# Mutants of a minibinder against bacteriohemerythrin

Target, bacteriohemerythrin from Rhodoferax sp.: MKDHHFGRYEERRWRPIVWTSELEVGVETIDKAHRELIELYNAVREASQLKDRAWTGVLLERLGNATAAHFEEEEMLMSGINYAQAPDHKEEHRKLLDEFAHQVDEWRDRHDSAELLCRFLYAWLHAHVAAMDSNLARLINDRLASGGGE

Starting binder: RRERDEELKREYAEKMKKIFKRILSVRKELLEEFGERVGLGLVGDVKELYERLKNGDASVEKYERVLEIMEDVLDFLEMRLEYRESRR

The two are predicted to dock like this:
């Protein structure tokens, strides 16, 4: 993937996150929410490339709200199965939301470039989705199948 | 036997070690030179992904994917540092 053939193009500046089945964790509601967050990120990227700051701001607010709501849902699922590492995951969610808010403020108030913001969002969202443990997803599915949740 | 896969995993793990060390170094520089606390959640996610590989029997493909994520995190942090240096 680290290829010296990209030449003079700056193809990495505005990378979309490409949804693949390898990002799926096997819990339908979580996978759907992750896909929706990724679609919102890709919309932010597009608005930023068009230099539409007002629209970028609207989309960032939507992404932040959707992410917070999704984290609450994940936390409810973890509570429903008495997941032992739930406190660690809750703290991770808090840190991710704090970092998101900080980077948006830097972009808005200190005039950071839109590219810097999008590079953060790419790494931030992609790492979180990839860090979701397939074992946690399996435990959630096991408890839902046995009638533990709603 | 899985000699080829184990060799690739060792190569990827060595690259991950170097990248993670660089990630920590850049984050430290951002904090000490510019007072910026950045990457706390990102570095935590990267560390968790890396530790999971060491403790599991993950595929070569999984190693490659984690390495790419770590490279993306480093890319962001280096770009952030460059941005701060240019603004002084």
């Amino acid at each position: 993937m680290k290829d010296h053939h990209f030449g003079r193009y700056e193809e990495r500046r505005w990378r979309p996150i490409v949804w693949t089945s390898e990002l799926e964790v096997g819990v339908e509601t979580i996978d759907k929410a992750h896909r929706e967050l990724i679609e919102l990120y890709n919309a932010v990227r597009e608005a930023s490339q068009l230099k539409d700051r007002a629209w970028t701001g609207v989309l960032l607010e939507r992404l932040g709200n959707a992410t917070a709501a999704h984290f609450e849902e994940e936390e409810m699922l973890m509570s429903g199965i008495n997941y032992a590492q739930a406190p660690d995951h809750k703290e991770e969610h808090r840190k991710l939301l704090d970092e998101f808010a900080h980077q948006v403020d830097e972009w808005r108030d200190r005039h950071d470039s839109a590219e810097l913001l999008c590079r953060f969002l790419y790494a931030w969202l992609h790492a979180h989705v990839a860090a979701m443990d397939s074992n946690l997803a399996r435990l959630i599915n096991d408890r839902l199948a046995s009638g533990g949740g709603e | 036997r899985r000699e080829r896969d184990e060799e690739l995993k060792r190569e990827y793990a060595e690259k991950m070690k170097k990248i993670f060390k660089r990630i920590l170094s850049v984050r430290k520089e951002l904090l000490e030179e510019f007072g910026e606390r950045v990457g706390l959640g990102l570095v935590g996610d990267v560390k968790e992904l890396y530790e999971r590989l060491k403790n599991g029997d993950a595929s070569v493909e999984k190693y490659e994917r984690v390495l790419e994520i770590m490279e993306d995190v480093l890319d962001f942090l280096e770009m952030r540092l460059e941005y701060r240096e240019s603004r002084r």

All structures and changes in binding described here were computed, not measured.

## Binder helices 2 and 3 around target Ala127 and Glu22

The first mutant, made with the starting binder as the template, was K62Y+I69T. On helix 3, Lys62 had grazed target Ala130 and Ile69 had rested against target Ala127. Our model estimated that the pair greatly diminished binding. It could not place the mutant reliably, so no contacts explained the loss, and neither mutation could be singled out. The template was retained.

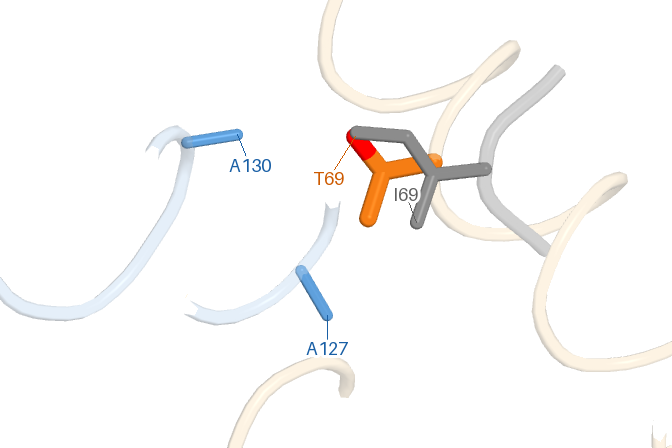
I69T beside target Ala127 and Ala130, with the old side chain in gray, the new one in orange and target residues in blue. Throughout, dashed lines are the polar contacts of just the one model drawn; the description keeps to bonds found in a majority of the models.

D45K reversed a charge on helix 2, where Asp45 had touched target Ala131 and the similarly charged Glu92. There was reason to expect much weaker binding, and the mutation was set aside. No dependable pose emerged. Lysine would seem to suit a neighboring glutamate, but that logic was evidently not enough in this template.

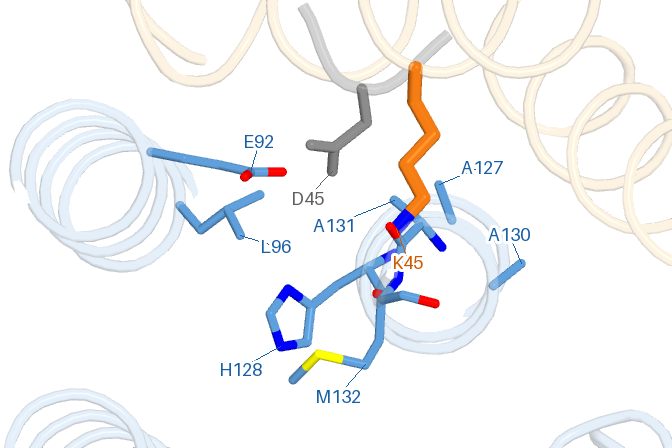
D45K laid onto the template's pose, with target Glu92, Leu96, Ala127 and Ala131.

R65H replaced a helix 3 arginine that had formed a salt bridge with target Glu22. Its predicted effect on binding was strongly unfavorable, so Arg65 stayed. Histidine is shorter and mostly uncharged, but with the mutant's placement uncertain, the drop could not be traced to the salt bridge.

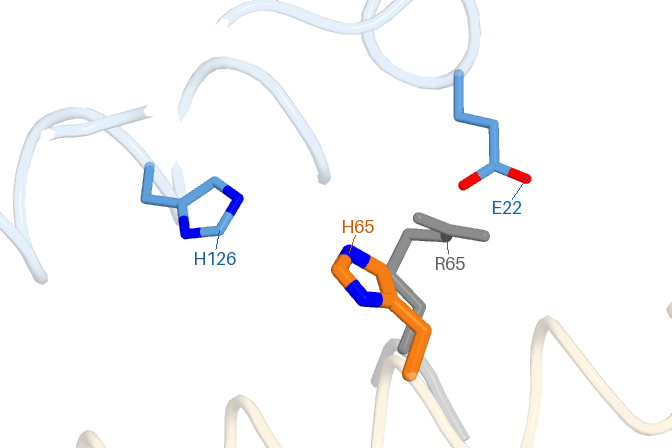
R65H laid onto the template's pose, near target Glu22 and His126.

## The target's Leu116 and Ala130 surfaces

M79W enlarged a helix 3 residue that had lain against target Glu115, Leu116 and Arg119. The model estimated that it sharply reduced binding, and it was dropped. Trp79 touched the same residues, but target Asp112 lost its salt bridge with binder Arg80 and its packing with binder Tyr83. The bulky ring may have kept this end of the helix from settling onto the target.

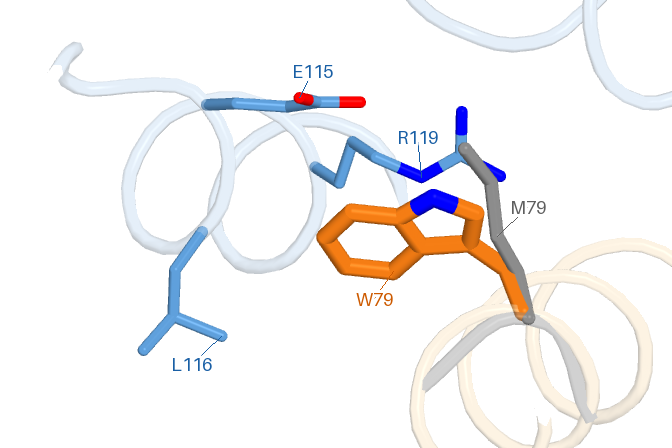
M79W with target Glu115, Leu116 and Arg119, the earlier binder laid onto the new pose.

K62L put a hydrophobic side chain where binder Lys62 had only brushed target Ala130. Binding was expected to be far weaker, which left the template as it was. The model found no trustworthy arrangement for the complex, and the slight original contact did not explain so large an effect.

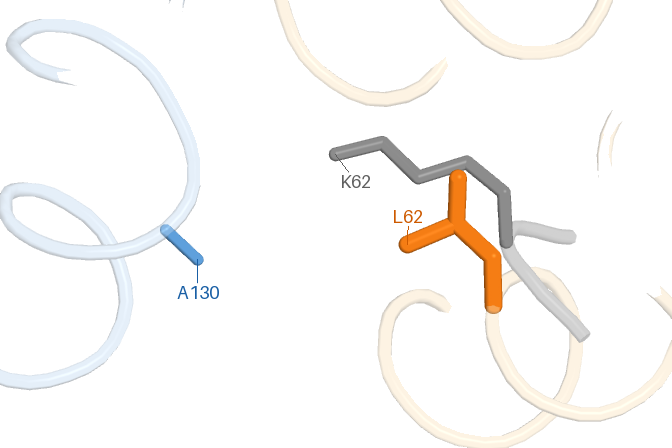
K62L next to target Ala130.

R80D reversed the charge of a helix 3 arginine that had made salt bridges with target Glu106 and Asp112. The prediction was favorable, and this mutant became the template. Asp80 lay against target Leu116, while binder Tyr83 traded its packing on target Asp112 and Leu116 for Arg110. Binder Ile69 also reached target His126. Charge pairing alone would have argued against the mutation, so the gain may have come from a shorter side chain letting the helix seat differently.

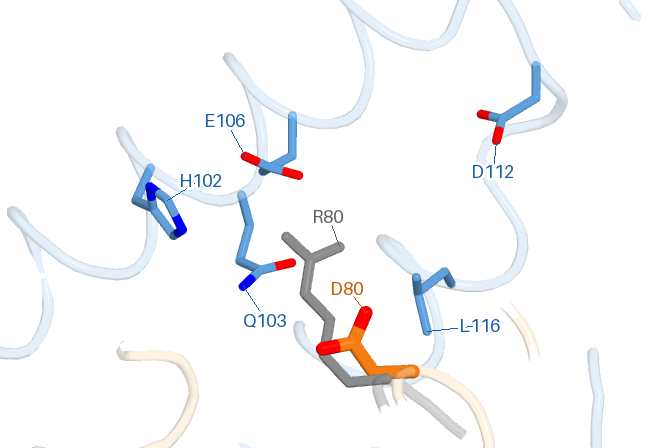
R80D among target His102, Gln103, Glu106, Asp112 and Leu116.

F76W widened the aromatic ring at a helix 3 position that had contacted target Gln103, Leu116, Arg119 and Phe120. Our model estimated that it boosted binding, and it was carried forward with R80D. Trp76 sat against Leu116, Arg119 and Phe120, a largely nonpolar patch that its indole probably covered better. Binder Tyr83 exchanged its packing on target Arg110 for a hydrogen bond to that residue's backbone and contact with target His111, and binder Leu42 met target Ala123. Hydrogen bonds from binder Glu36 to target His102 and from the binder's Leu40 backbone to target Glu99 were lost.

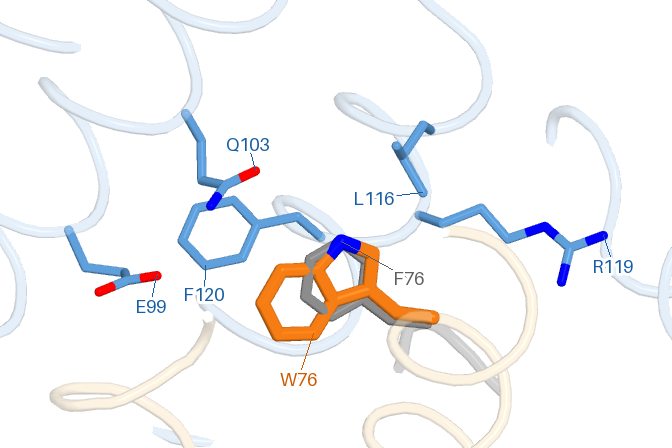
F76W with target Glu99, Gln103, Leu116, Arg119 and Phe120.

D45K+M79A altered both contacting helices. In this template, binder Asp45 had touched target Leu96, while binder Met79 had lain against target Tyr9, Glu115, Leu116 and Arg119, with a backbone hydrogen bond to Tyr9. There was reason to expect stronger binding, and both mutations joined the template. Lys45 formed a salt bridge with target Glu92 and touched Ala127, Ala79 contacted only Arg119, and the binder's Leu40 backbone regained its bond to target Glu99. Since D45K had fared badly in the starting binder, its effect apparently depended on the smaller residue at 79, the earlier helix 3 mutations, or both. Neither new mutation could be credited alone.

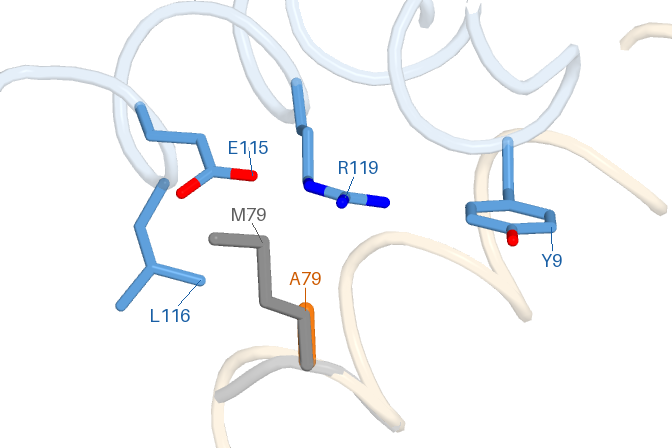
M79A beside target Tyr9, Glu115, Leu116 and Arg119.

## The middle of helix 3 and the start of helix 2

I69T, this time alone, shortened the binder isoleucine that had leaned on target His126 and Ala127. Its computed effect was unfavorable, and Ile69 was kept. Thr69 reached only Ala127. On the neighboring binder helix, Lys45 came away from target Ala127, and Leu49 from Ala127 and Ala130. The smaller, polar side chain probably gave less support to the hydrophobic packing over these alanines.

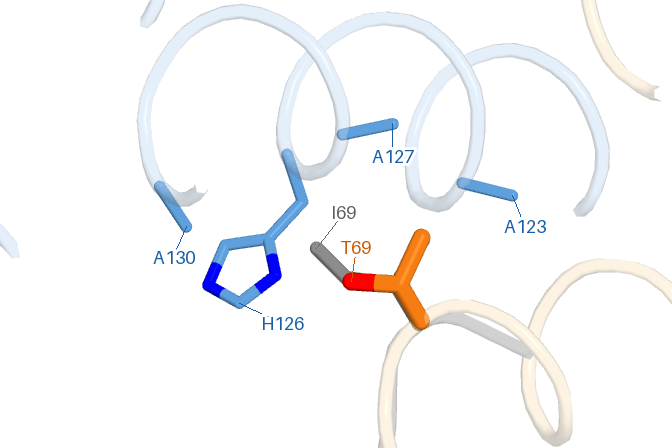
I69T with target Ala123, His126, Ala127 and Ala130.

G41V+D72A changed binder Gly41, whose backbone had hydrogen-bonded to target Glu99, and binder Asp72, which had paired with target Arg12 and Arg15 and touched Tyr122. The model estimated a steep loss of binding, and the pair was discarded. The binder shifted, with Val41 against target Lys95 and Leu96, and Ala72 against Tyr122 and Ala123. Glu99 lost its bonds to the backbone of binder residues 39 to 42 and met binder Arg37 and Val38 instead. Backbone amides at the start of a helix suit a carboxylate, and valine may have crowded that fit, although this mutant did not separate the two mutations.

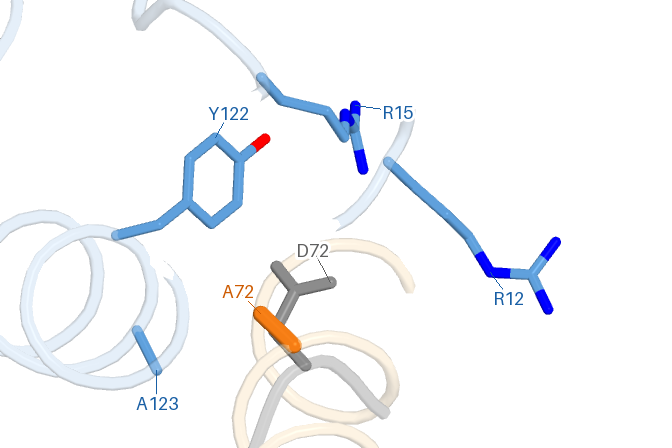
D72A, from G41V+D72A, with target Arg12, Arg15, Tyr122 and Ala123.

E64R+D72A removed the same aspartate and also changed helix 3 residue Glu64, which had made no lasting contact with the target. Binding was expected to be about the same, so the template stood. Arg64 formed a salt bridge with target Glu22, and Ala72 again touched Tyr122 and Ala123. Either the new bridge offset those lost or none mattered much. In both cases, G41V became the likelier cause of the previous loss.

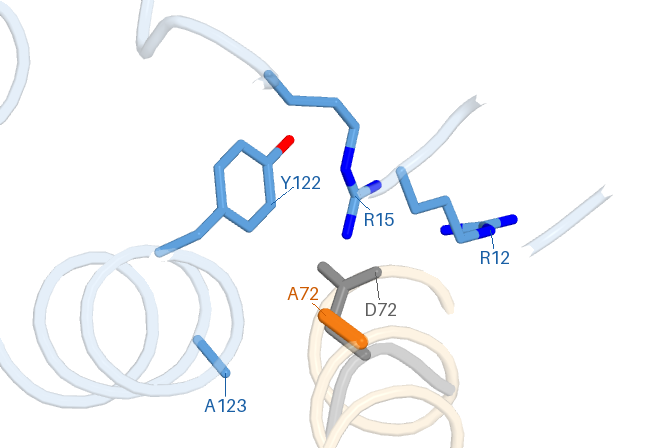
D72A, from E64R+D72A, with target Arg12, Arg15, Tyr122 and Ala123.

## The acidic sites at target Glu92 and Glu22

K45I+R52S removed positive charges from helix 2. Both old residues had formed salt bridges with target Glu92, while Lys45 had also touched target Ala127 and Arg52 had hydrogen-bonded to target His89. The prediction was unfavorable, and neither mutation was adopted. Ile45 lay against target Glu92, Leu96 and Met132, and Ser52 found no stable partner. Binder Leu49 lost contact with target Ala127 and Ala130, and binder Lys62 lost its hydrogen bond to the Ala130 backbone, though binder Asp72 gained one to target His126. Nonpolar contact seemed a poor substitute for charge pairing here.

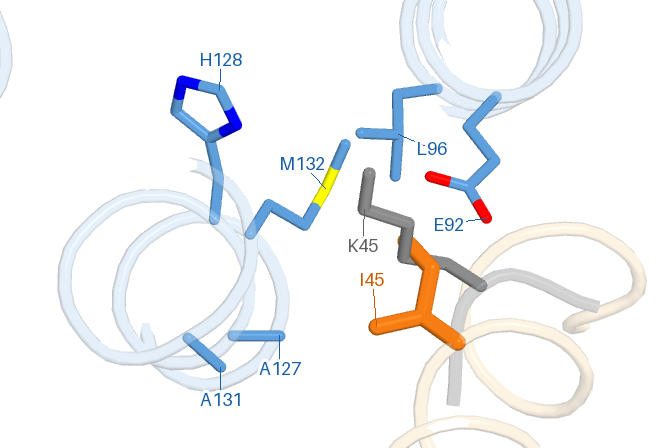
K45I among target Glu92, Leu96, Ala127 and Met132.

E64R was then made alone, at the binder glutamate that had lacked a steady partner. Our model estimated that it left binding essentially unchanged, and it was not carried forward. Arg64 again paired with target Glu22, perhaps too near the solvent to add much. Since the outcome was similar with or without D72A, the salt bridges of binder Asp72 also appeared dispensable.

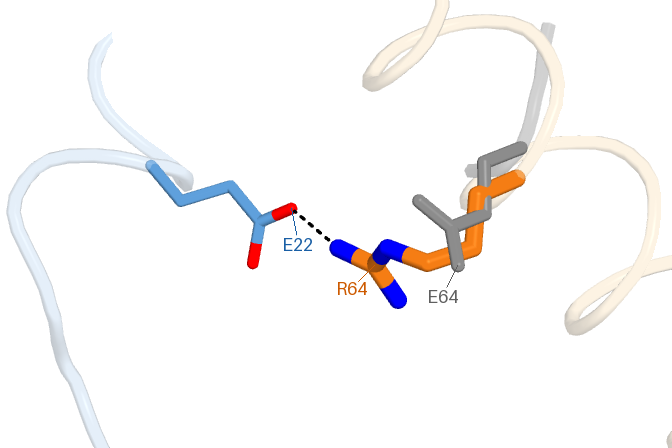
E64R beside target Glu22.

E48R+R65F changed binder Glu48, which had sat near the like charge of target Glu92, and binder Arg65, which now only skimmed target Glu22, Leu23 and His126. There was reason to expect neither stronger nor weaker binding, so the template remained. Arg48 formed a salt bridge with Glu92, Phe65 rested on target Leu23, His126 and Ala130, and binder Asp75 reached target Tyr9. These plausible contacts may have been worth little, or the mutations may have cancelled out.

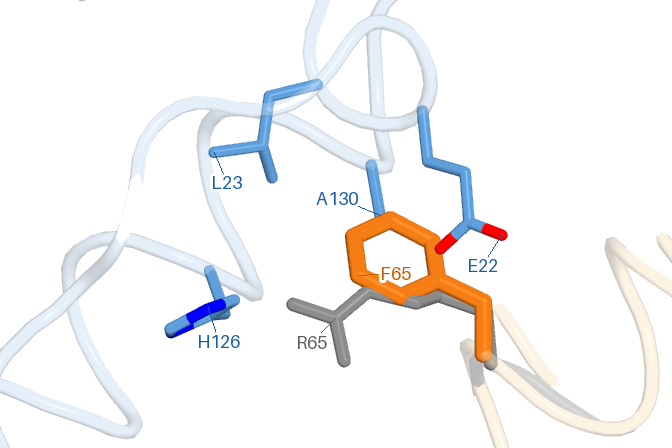
R65F with target Glu22, Leu23, His126 and Ala130.

## The ends of helix 2 and the target's Arg12 and Arg15

L40Y+D72E enlarged binder Leu40, whose backbone had bonded to target Glu99, and lengthened binder Asp72, the partner of target Arg12, Arg15 and Tyr122. The computed effect was highly unfavorable, and the mutant was dropped. The pose moved, and the Tyr40 backbone bonded to target Glu92, while Glu99 again left the backbone of binder residues 39 to 42 for Arg37 and Val38. Glu72 kept Arg15 and Tyr122 but lost Arg12. The resemblance to G41V+D72A suggested a disturbance at the start of helix 2, though D72E could have contributed.

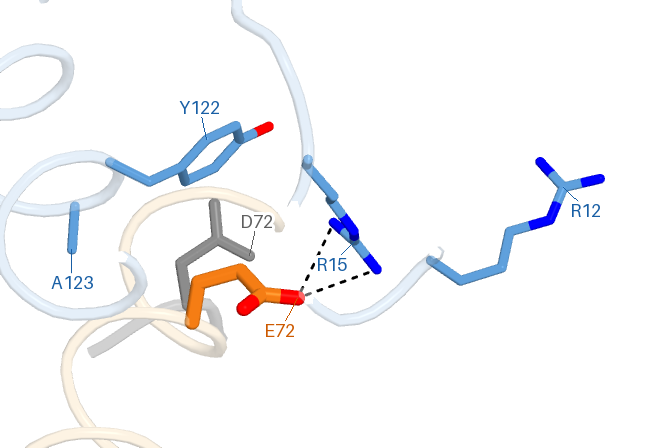
D72E with target Arg12, Arg15, Tyr122 and Ala123.

A58E added a negative charge to the loop after helix 2, where Ala58 had made no consistent target contact. The model estimated that it severely diminished binding, so Ala58 stayed. No reliable complex was obtained, which left repulsion from nearby target Asp133 as only a guess.

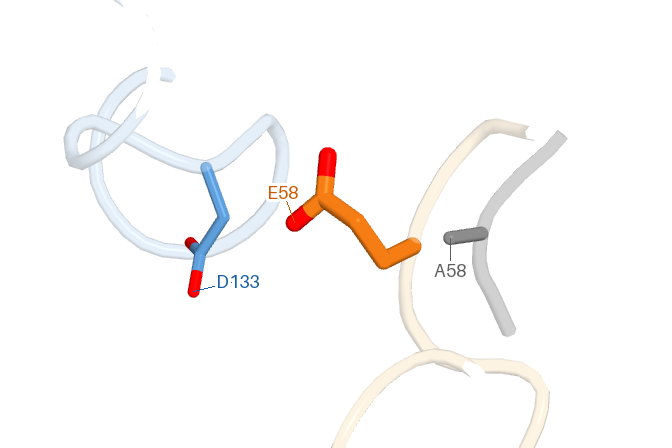
A58E laid onto the template's pose, near target Asp133.

## The interface as a whole

The best design carried D45K+F76W+M79A+R80D. It had a confidently modelled interface and was predicted to bind far better than the starting binder.

Final sequence: RRERDEELKREYAEKMKKIFKRILSVRKELLEEFGERVGLGLVGKVKELYERLKNGDASVEKYERVLEIMEDVLDWLEADLEYRESRR

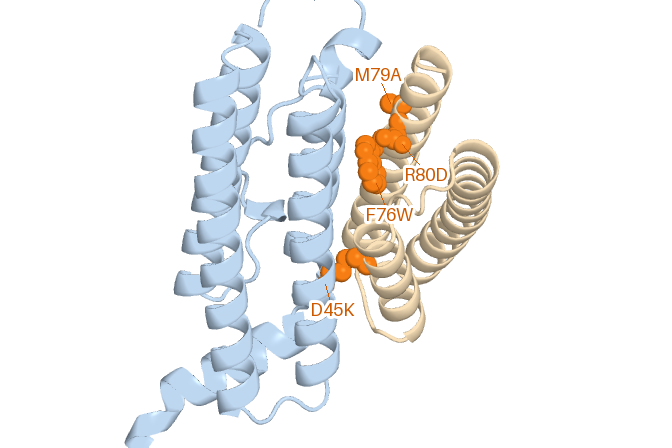
The final complex, with the target in pale blue, the binder in pale orange and side chains that differ from the start as orange spheres.

Along helix 2, the predictions favored the backbone of binder residues 39 to 42 holding target Glu99, with leucine at 40, glycine at 41, and Leu42 against target Phe120, Ala123 and Trp124. They favored hydrophobic Leu49 and Ile69 over the alanine-rich surface around target Ala127, and positive Lys45 and Arg52 facing target Glu92, although Lys45 was accepted only alongside the helix 3 mutations. Near target Leu116 and Arg119, they preferred a large aromatic at binder position 76 with short side chains at 79 and 80.

The predictions argued against bulk at binder position 79, threonine at 69, histidine at 65, glutamate at 58 and replacing Lys62. Larger residues at 40 and 41 also looked risky, though both were tested only in pairs. Extra salt bridges from positions 48 and 64 came with no predicted gain.